# A minibinder for a putative pterin-4-alpha-carbinolamine dehydratase

This site asks a binder to cover exposed aromatic and aliphatic side chains while accommodating the polar groups among them. The target is a putative pterin-4-alpha-carbinolamine dehydratase from Roseobacteraceae. One of its helices runs from F42 and F46, past T50, H51 and L54, to the charged E57 and K58, with Y67 and Y69 beside the aromatic end.

Target sequence: MTESHSQSDLLDHKDLLAHMPKGWTLSETKDEMSKTFEFANFASAFGWMTHVALVSEKMNHHPQMLYTYRIVEATLTTHDAGGLTQKDIKLAHTMNEAAGHA

Starting binder, 88 residues: MSYSKEESEKIMEEFLEEFDEVLDIIDYYVNKAKKEDIDPESLRRIRDNLAELALEMMKKRLKELVSEEDYIKGAKELERKAREFLRR

Co-folded model of the target and the binder:
């Protein structure tokens, strides 16, 4: 029914810094991470966005996205937990892999 | 930036073709995802929302590239394509 993430789901800062997905930046308050993806053209950006949207639905975990044509700024957090969890790390790796960012 | 009539027509044509390509890409991924554990209502919602987002983004970009007169014509054509897609 209602899914609630406890504070125990939160990744601590040491683990975040050690396992931060490539190219992602931790927010100053350490409760969010973000990355800007730039694509060759609009069709490529939208293919990536469509793939990510479907994965997000399957995981029931959705990023915040700000789009400007072929540039997408993604922000990840787990609102119910008040910070970053393993779901954020997993989705960030998926976003990197789909964009060809190892 | 000022374009000749021929250049403007070419820009418009390529722009509209890219939108058709984006709509095809959306359906490509959604159709592949039908094999996943995602309910059909959610797939339809995602498909339609992404098409509407693509329309909004393409209209905004087109407005930056062409005259107001050409924008009005191009935006109407983009909207027609999106409406047709949403009916499918």

The binder lays its first two helices against this surface, and all substitutions are in the binder. The structures and binding effects described here are computed, not measured.

## Along the target helix

Design 1 changes V to L at position 22, Y to F at position 29 and I to L at position 38. The predicted effect is negative. Binder L22 keeps the valine's partners, F29 additionally reaches target L54, and L38 shifts from target K58 to E57. Binder E18 loses its hydrogen bonds to the target backbone, perhaps because the longer L22 displaces the first helix. The start remains the running best.

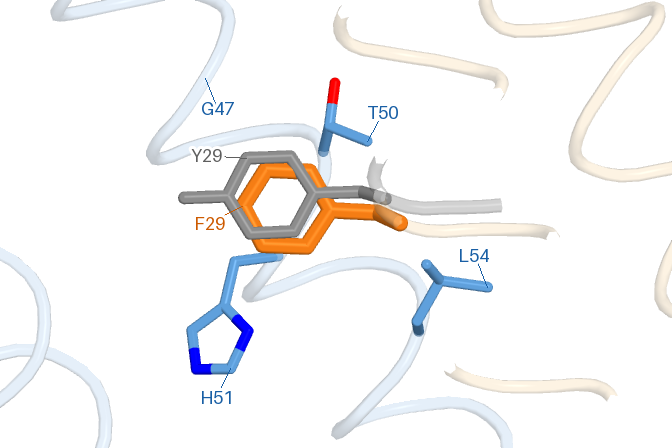
Y to F at position 29, with the old side chain gray, the new one orange, and target G47, T50, H51 and L54 blue. Here and below, any dashes link polar atoms that lie close in one sampled model; the text counts only contacts that most of the models share.

Design 2 changes Y to E at position 29, M to E at position 57 and M to S at position 58. It is expected to be a stronger binder. Binder E29 retains only target T50, binder E57 keeps target F42 and Y67 but leaves Y69, and S58 still meets target F42. Binder I38 and I46 gain target L54 and A53, respectively. Less bulk may let the helices settle differently, though no substitution is isolated. All three carry forward into the running best.

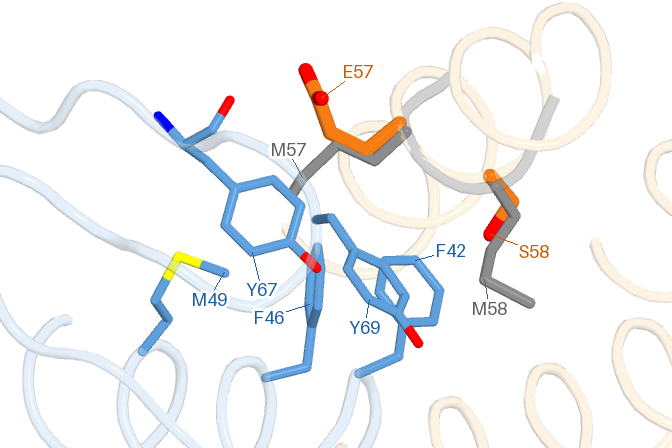
M to E at position 57 and M to S at position 58, near target F42, Y67 and Y69.

Design 3 changes I to N at position 25, I to P at position 38 and E to M at position 57. Predicted binding is about the same. Binder N25 hydrogen-bonds to the backbone of target A43, and M57 adds target F46 and Y69, while P38 gives up target L54 and K58. Gains and losses may cancel, and nothing is kept.

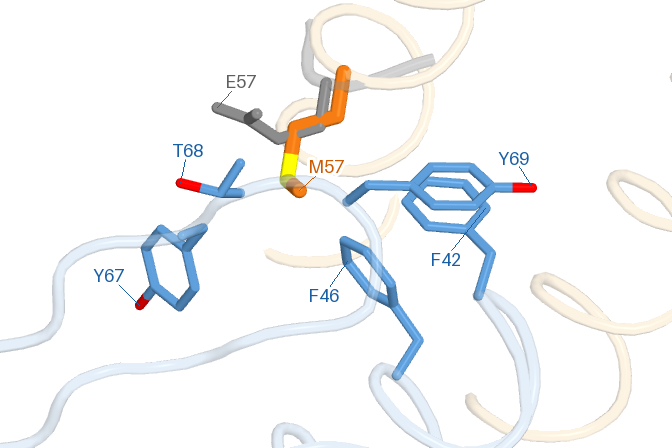
E to M at position 57, with target F42, F46, Y67 and Y69.

Design 4 changes V to Y at position 22, S to I at position 58 and R to I at position 61. It is predicted to destabilize the complex greatly. Binder Y22 trades target A43 for G47 and a hydrogen bond to T50, while both isoleucines keep their predecessors' partners. Binder I38, I46 and L50 each lose packing, suggesting that added bulk at the aromatic end disturbs the fit farther along.

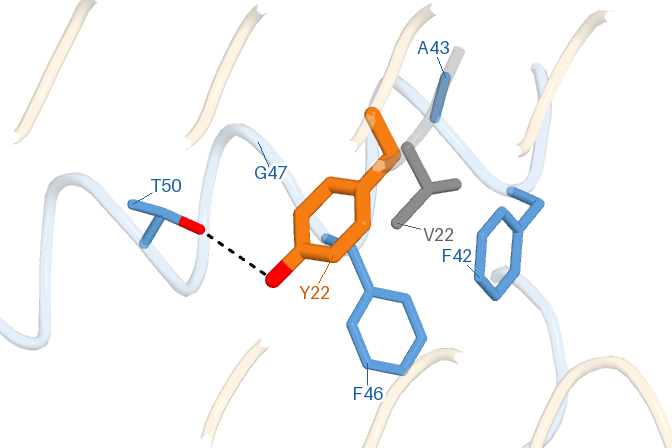
V to Y at position 22, among target F42, A43, F46, G47 and T50.

## The charged edge and the surface around target F46

Design 5 changes D to G at position 37, S to A at position 42 and K to R at position 76. The predicted effect is neutral, so design 2 stays the running best. Binder A42 still rests against target E57 without the serine's hydrogen bond, which therefore seems dispensable. Position 37 loses only a glancing contact with target K58, and position 76 lies outside the interface.

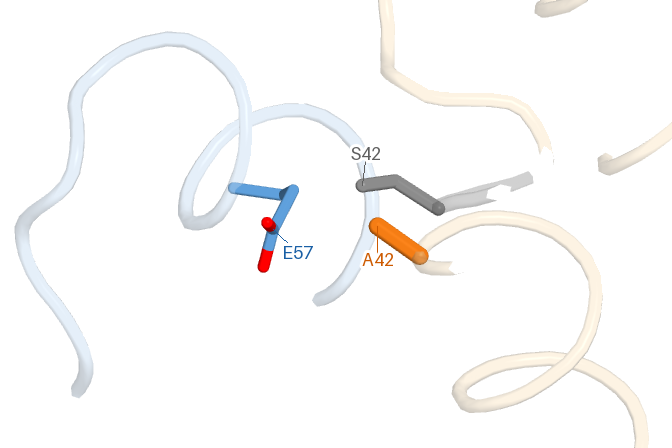
S to A at position 42, beside target E57.

Design 6 changes E to Q at position 18, I to E at position 25 and L to M at position 50. It is expected to bind about as well as the running best, and is not kept. Binder Q18 loses the hydrogen bonds to the backbone of target F42 and A43, and M50 leaves target F46 while holding M49 and T50. Closer packing of binder E25 against target A43 may compensate.

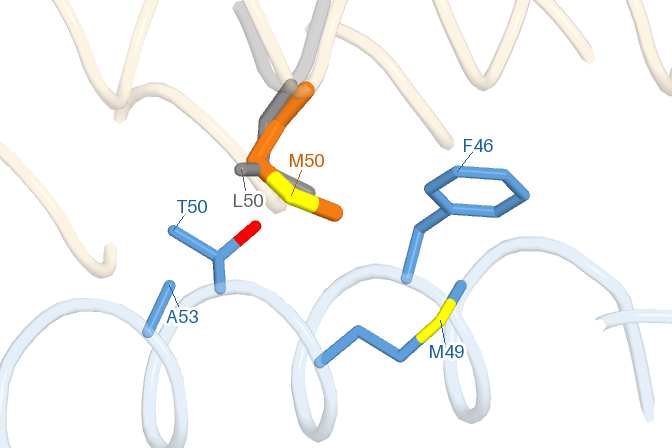
L to M at position 50, with target F46, M49, T50 and A53.

Design 7 changes I to T at position 25, L to Y at position 53 and S to W at position 58. Together they are predicted to diminish binding sharply. Binder T25 stays peripheral, Y53 adds target Y67, and W58 extends to target F46, which binder L50 no longer reaches. The tryptophan may crowd this surface, or the tyrosine hydroxyl may be costly to bury.

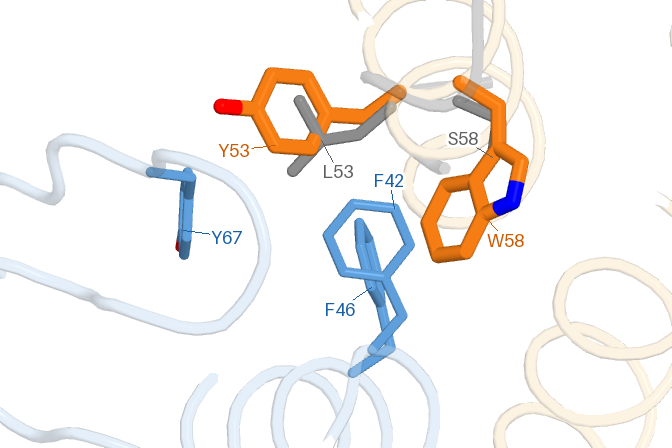
L to Y at position 53 and S to W at position 58, with target F42, F46 and Y67.

Design 8 changes I to D at position 38, L to I at position 50 and A to M at position 54. The predicted effect is strongly negative. Binder D38 exchanges nonpolar packing for a salt bridge with target K58. Binder I50 touches only target A53, abandoning F46, M49 and T50, while binder M54 spreads from target F46 onto F42. A long side chain replacing alanine could prop the second helix away from the target.

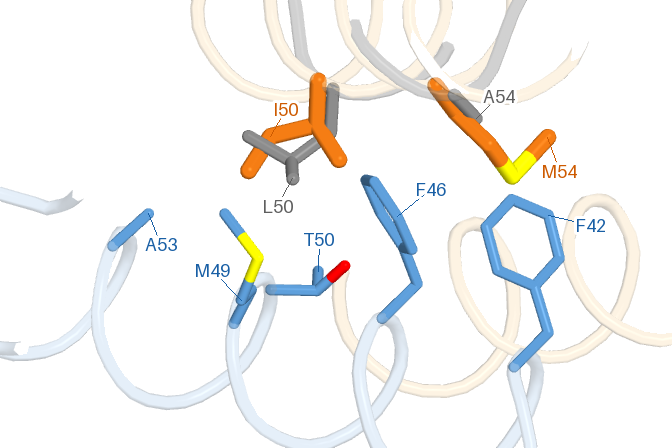
L to I at position 50 and A to M at position 54, with target F42, F46, M49, T50 and A53.

## The binder's first helix and its neighbours

Design 9 changes Y to K at position 28, E to Q at position 29 and N to T at position 49. Little change in binding is predicted, and the running best stands. Binder Q29 adds packing with target H51 and hydrogen bonds to the backbone of target G47 and H51, while binder I38 loses target L54. The new bonds may merely replace bonds to water. Positions 28 and 49 have no lasting target partner before or after.

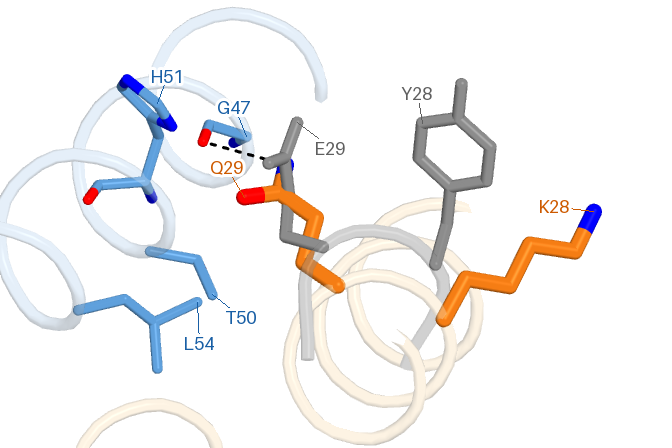
E to Q at position 29 and Y to K at position 28, with target G47, T50, H51 and L54.

Design 10 changes E to R at position 18, E to K at position 29 and A to T at position 54. It is expected to be a much weaker binder. Binder K29 adds target G47 and T54 stays against target F46, but R18 disengages entirely. Design 6 tolerates losing the glutamate's hydrogen bonds, so the charge reversals or the branched threonine seem likelier causes.

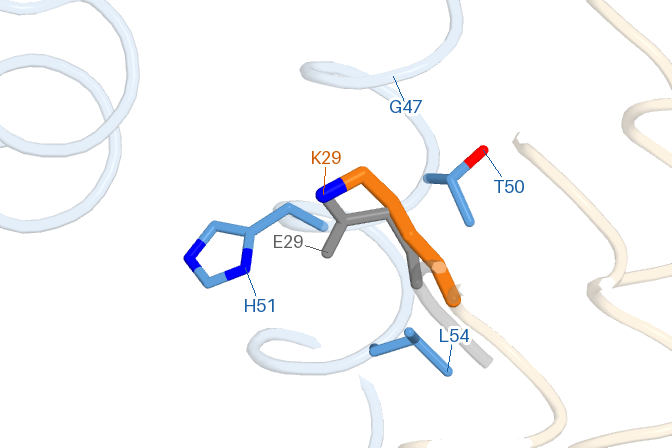
E to K at position 29, near target G47, T50, H51 and L54.

Design 11 changes V to D at position 22, E to M at position 29 and A to V at position 54. This combination is predicted to destabilize the complex severely. No reliable bound arrangement emerges, so new contacts cannot explain the result. Burying a charge where binder V22 meets target F42, A43 and F46 is a plausible cost, as is crowding at position 54.

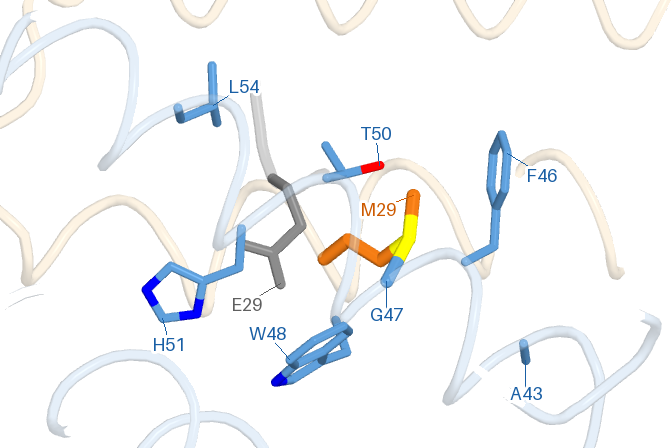
E to M at position 29, drawn with target G47, T50, H51 and L54.

Design 12 changes E to A at position 18, E to R at position 36 and E to V at position 57. Its predicted effect is large and negative. Binder A18 loses contact with the target, and R36 only grazes target H51, V55 and K58, forfeiting the salt bridge to that lysine. Binder V57 keeps target F42 and Y67. Removing polar anchors at both ends, while placing like charges together, may explain the loss.

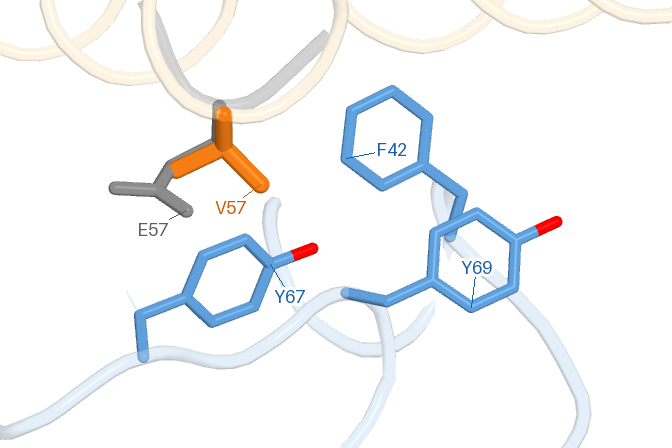
E to V at position 57, with target F42, Y67 and Y69.

## The binder's second helix and the interface rim

Design 13 changes S to A at position 42, L to F at position 50 and L to F at position 53. These substitutions are predicted to boost binding. Binder F50 keeps target F46, M49 and T50 and adds A53, while binder F53 extends from target F46 to M49 and Y67. Binder E29 gains a hydrogen bond to target H51 and V30 meets target L54, although E18 loses its bond to the target F42 backbone. Binder A42 again forgoes the hydrogen bond to target E57, as in the neutral design 5, so broader coverage by the rings is the likelier benefit. This becomes the running best.

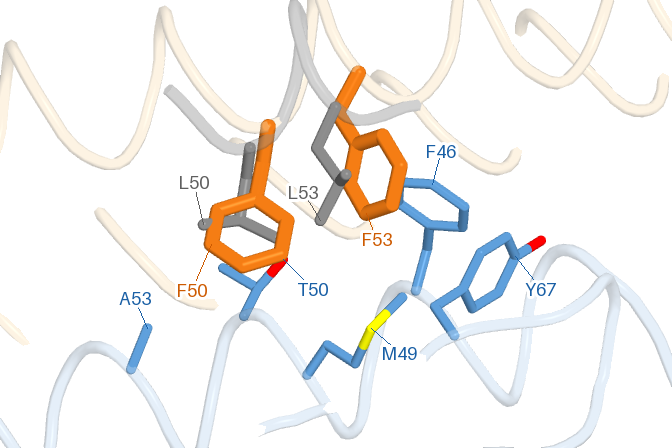
L to F at positions 50 and 53, with target F46, M49, T50, A53 and Y67.

Design 14 changes I to A at position 25, N to T at position 49 and R to Q at position 88. Expected binding is essentially unchanged, and none is retained. Binder A25 only brushes target A43 and G47, where isoleucine sits firmly against A43, and binder V30 leaves target L54. Neither contact appears essential. Positions 49 and 88 stay off the interface.

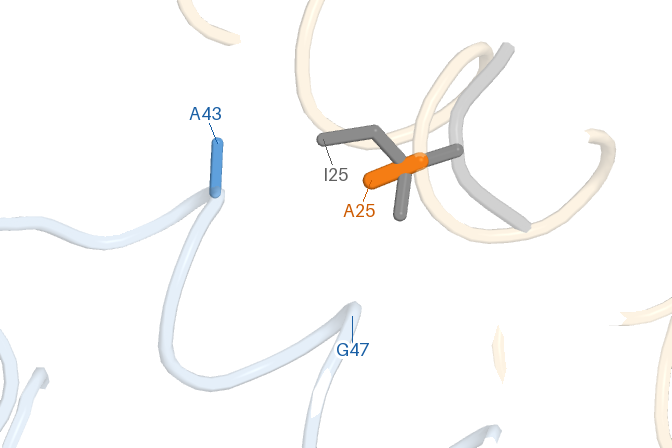
I to A at position 25, beside target A43 and G47.

Design 15 changes I to A at position 25, K to G at position 35 and E to A at position 84. The predicted effect is negligible, leaving the running best in place. Binder A25 and V30 loosen as before, while E18 regains its bond to the target F42 backbone and binder E57 reaches target F46. Positions 35 and 84 make no persistent contact, supporting the inference that position 25 needs little bulk.

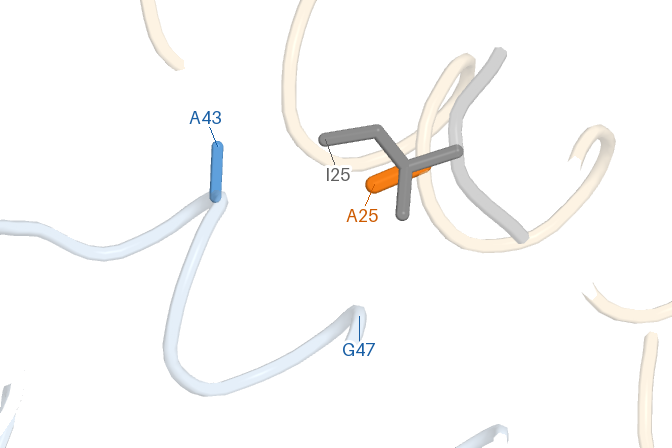
Target A43 and G47 alongside I to A at position 25.

Design 16 changes E to W at position 21, F to W at position 50 and E to I at position 57. It is expected to be a weaker binder and is set aside. Binder W21 goes from skimming target A43 to lying against N41 and A43, and I57 keeps the glutamate's partners. Binder W50 exchanges target T50 for M65, while binder F53 loses target M49. The indole may be too large to share this surface with the neighbouring ring.

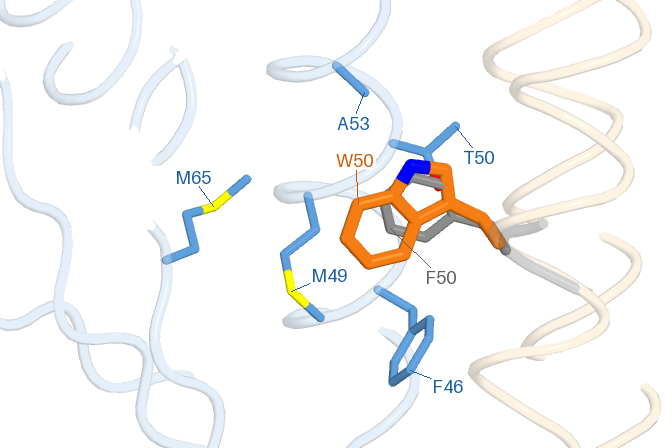
F to W at position 50, with target F46, M49, T50, A53 and M65.

## The whole interface

Design 13, which includes the substitutions of design 2, is the best overall. Its interface is modelled with confidence, and it is expected to be a stronger binder than the start.

Final binder: MSYSKEESEKIMEEFLEEFDEVLDIIDYEVNKAKKEDIDPEALRRIRDNFAEFALEESKKRLKELVSEEDYIKGAKELERKAREFLRR

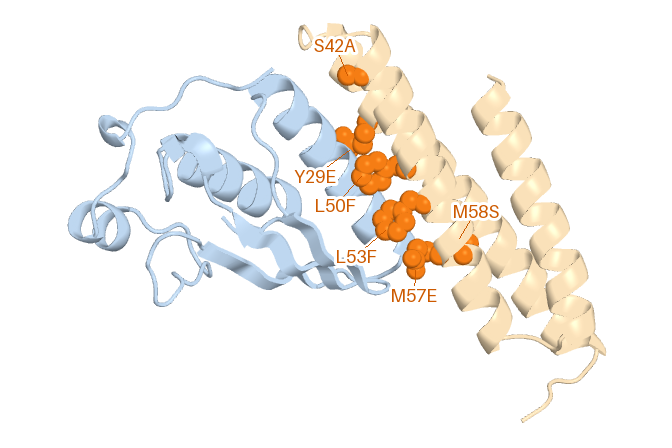
The final complex, with the target pale blue, the binder pale orange and side chains that differ from the start as orange spheres.

The predictions favor a nonpolar centre with closely matched side-chain sizes. Phenylalanines at binder positions 50 and 53 together cover target F46, M49, T50, A53 and Y67. Around target F42 and F46, compact binder residues are preferred: valine at 22, alanine at 54 and serine at 58. At the charged edge, the favored design keeps salt bridges from binder E36 to target K58 and from binder R45 to target E57. It also keeps glutamate at binder positions 18, 29 and 57, though glutamine appears acceptable at 18 and 29. Binder positions 25 and 42 seem tolerant.

Because the substitutions come in groups, single-position preferences remain inferences. The predictions disfavor designs with added bulk at binder positions 22, 54 or 58, a charge at 22, isoleucine or tryptophan at 50, or arginine at 18 or 36. They favor extra contact where it leaves the neighbouring packing intact.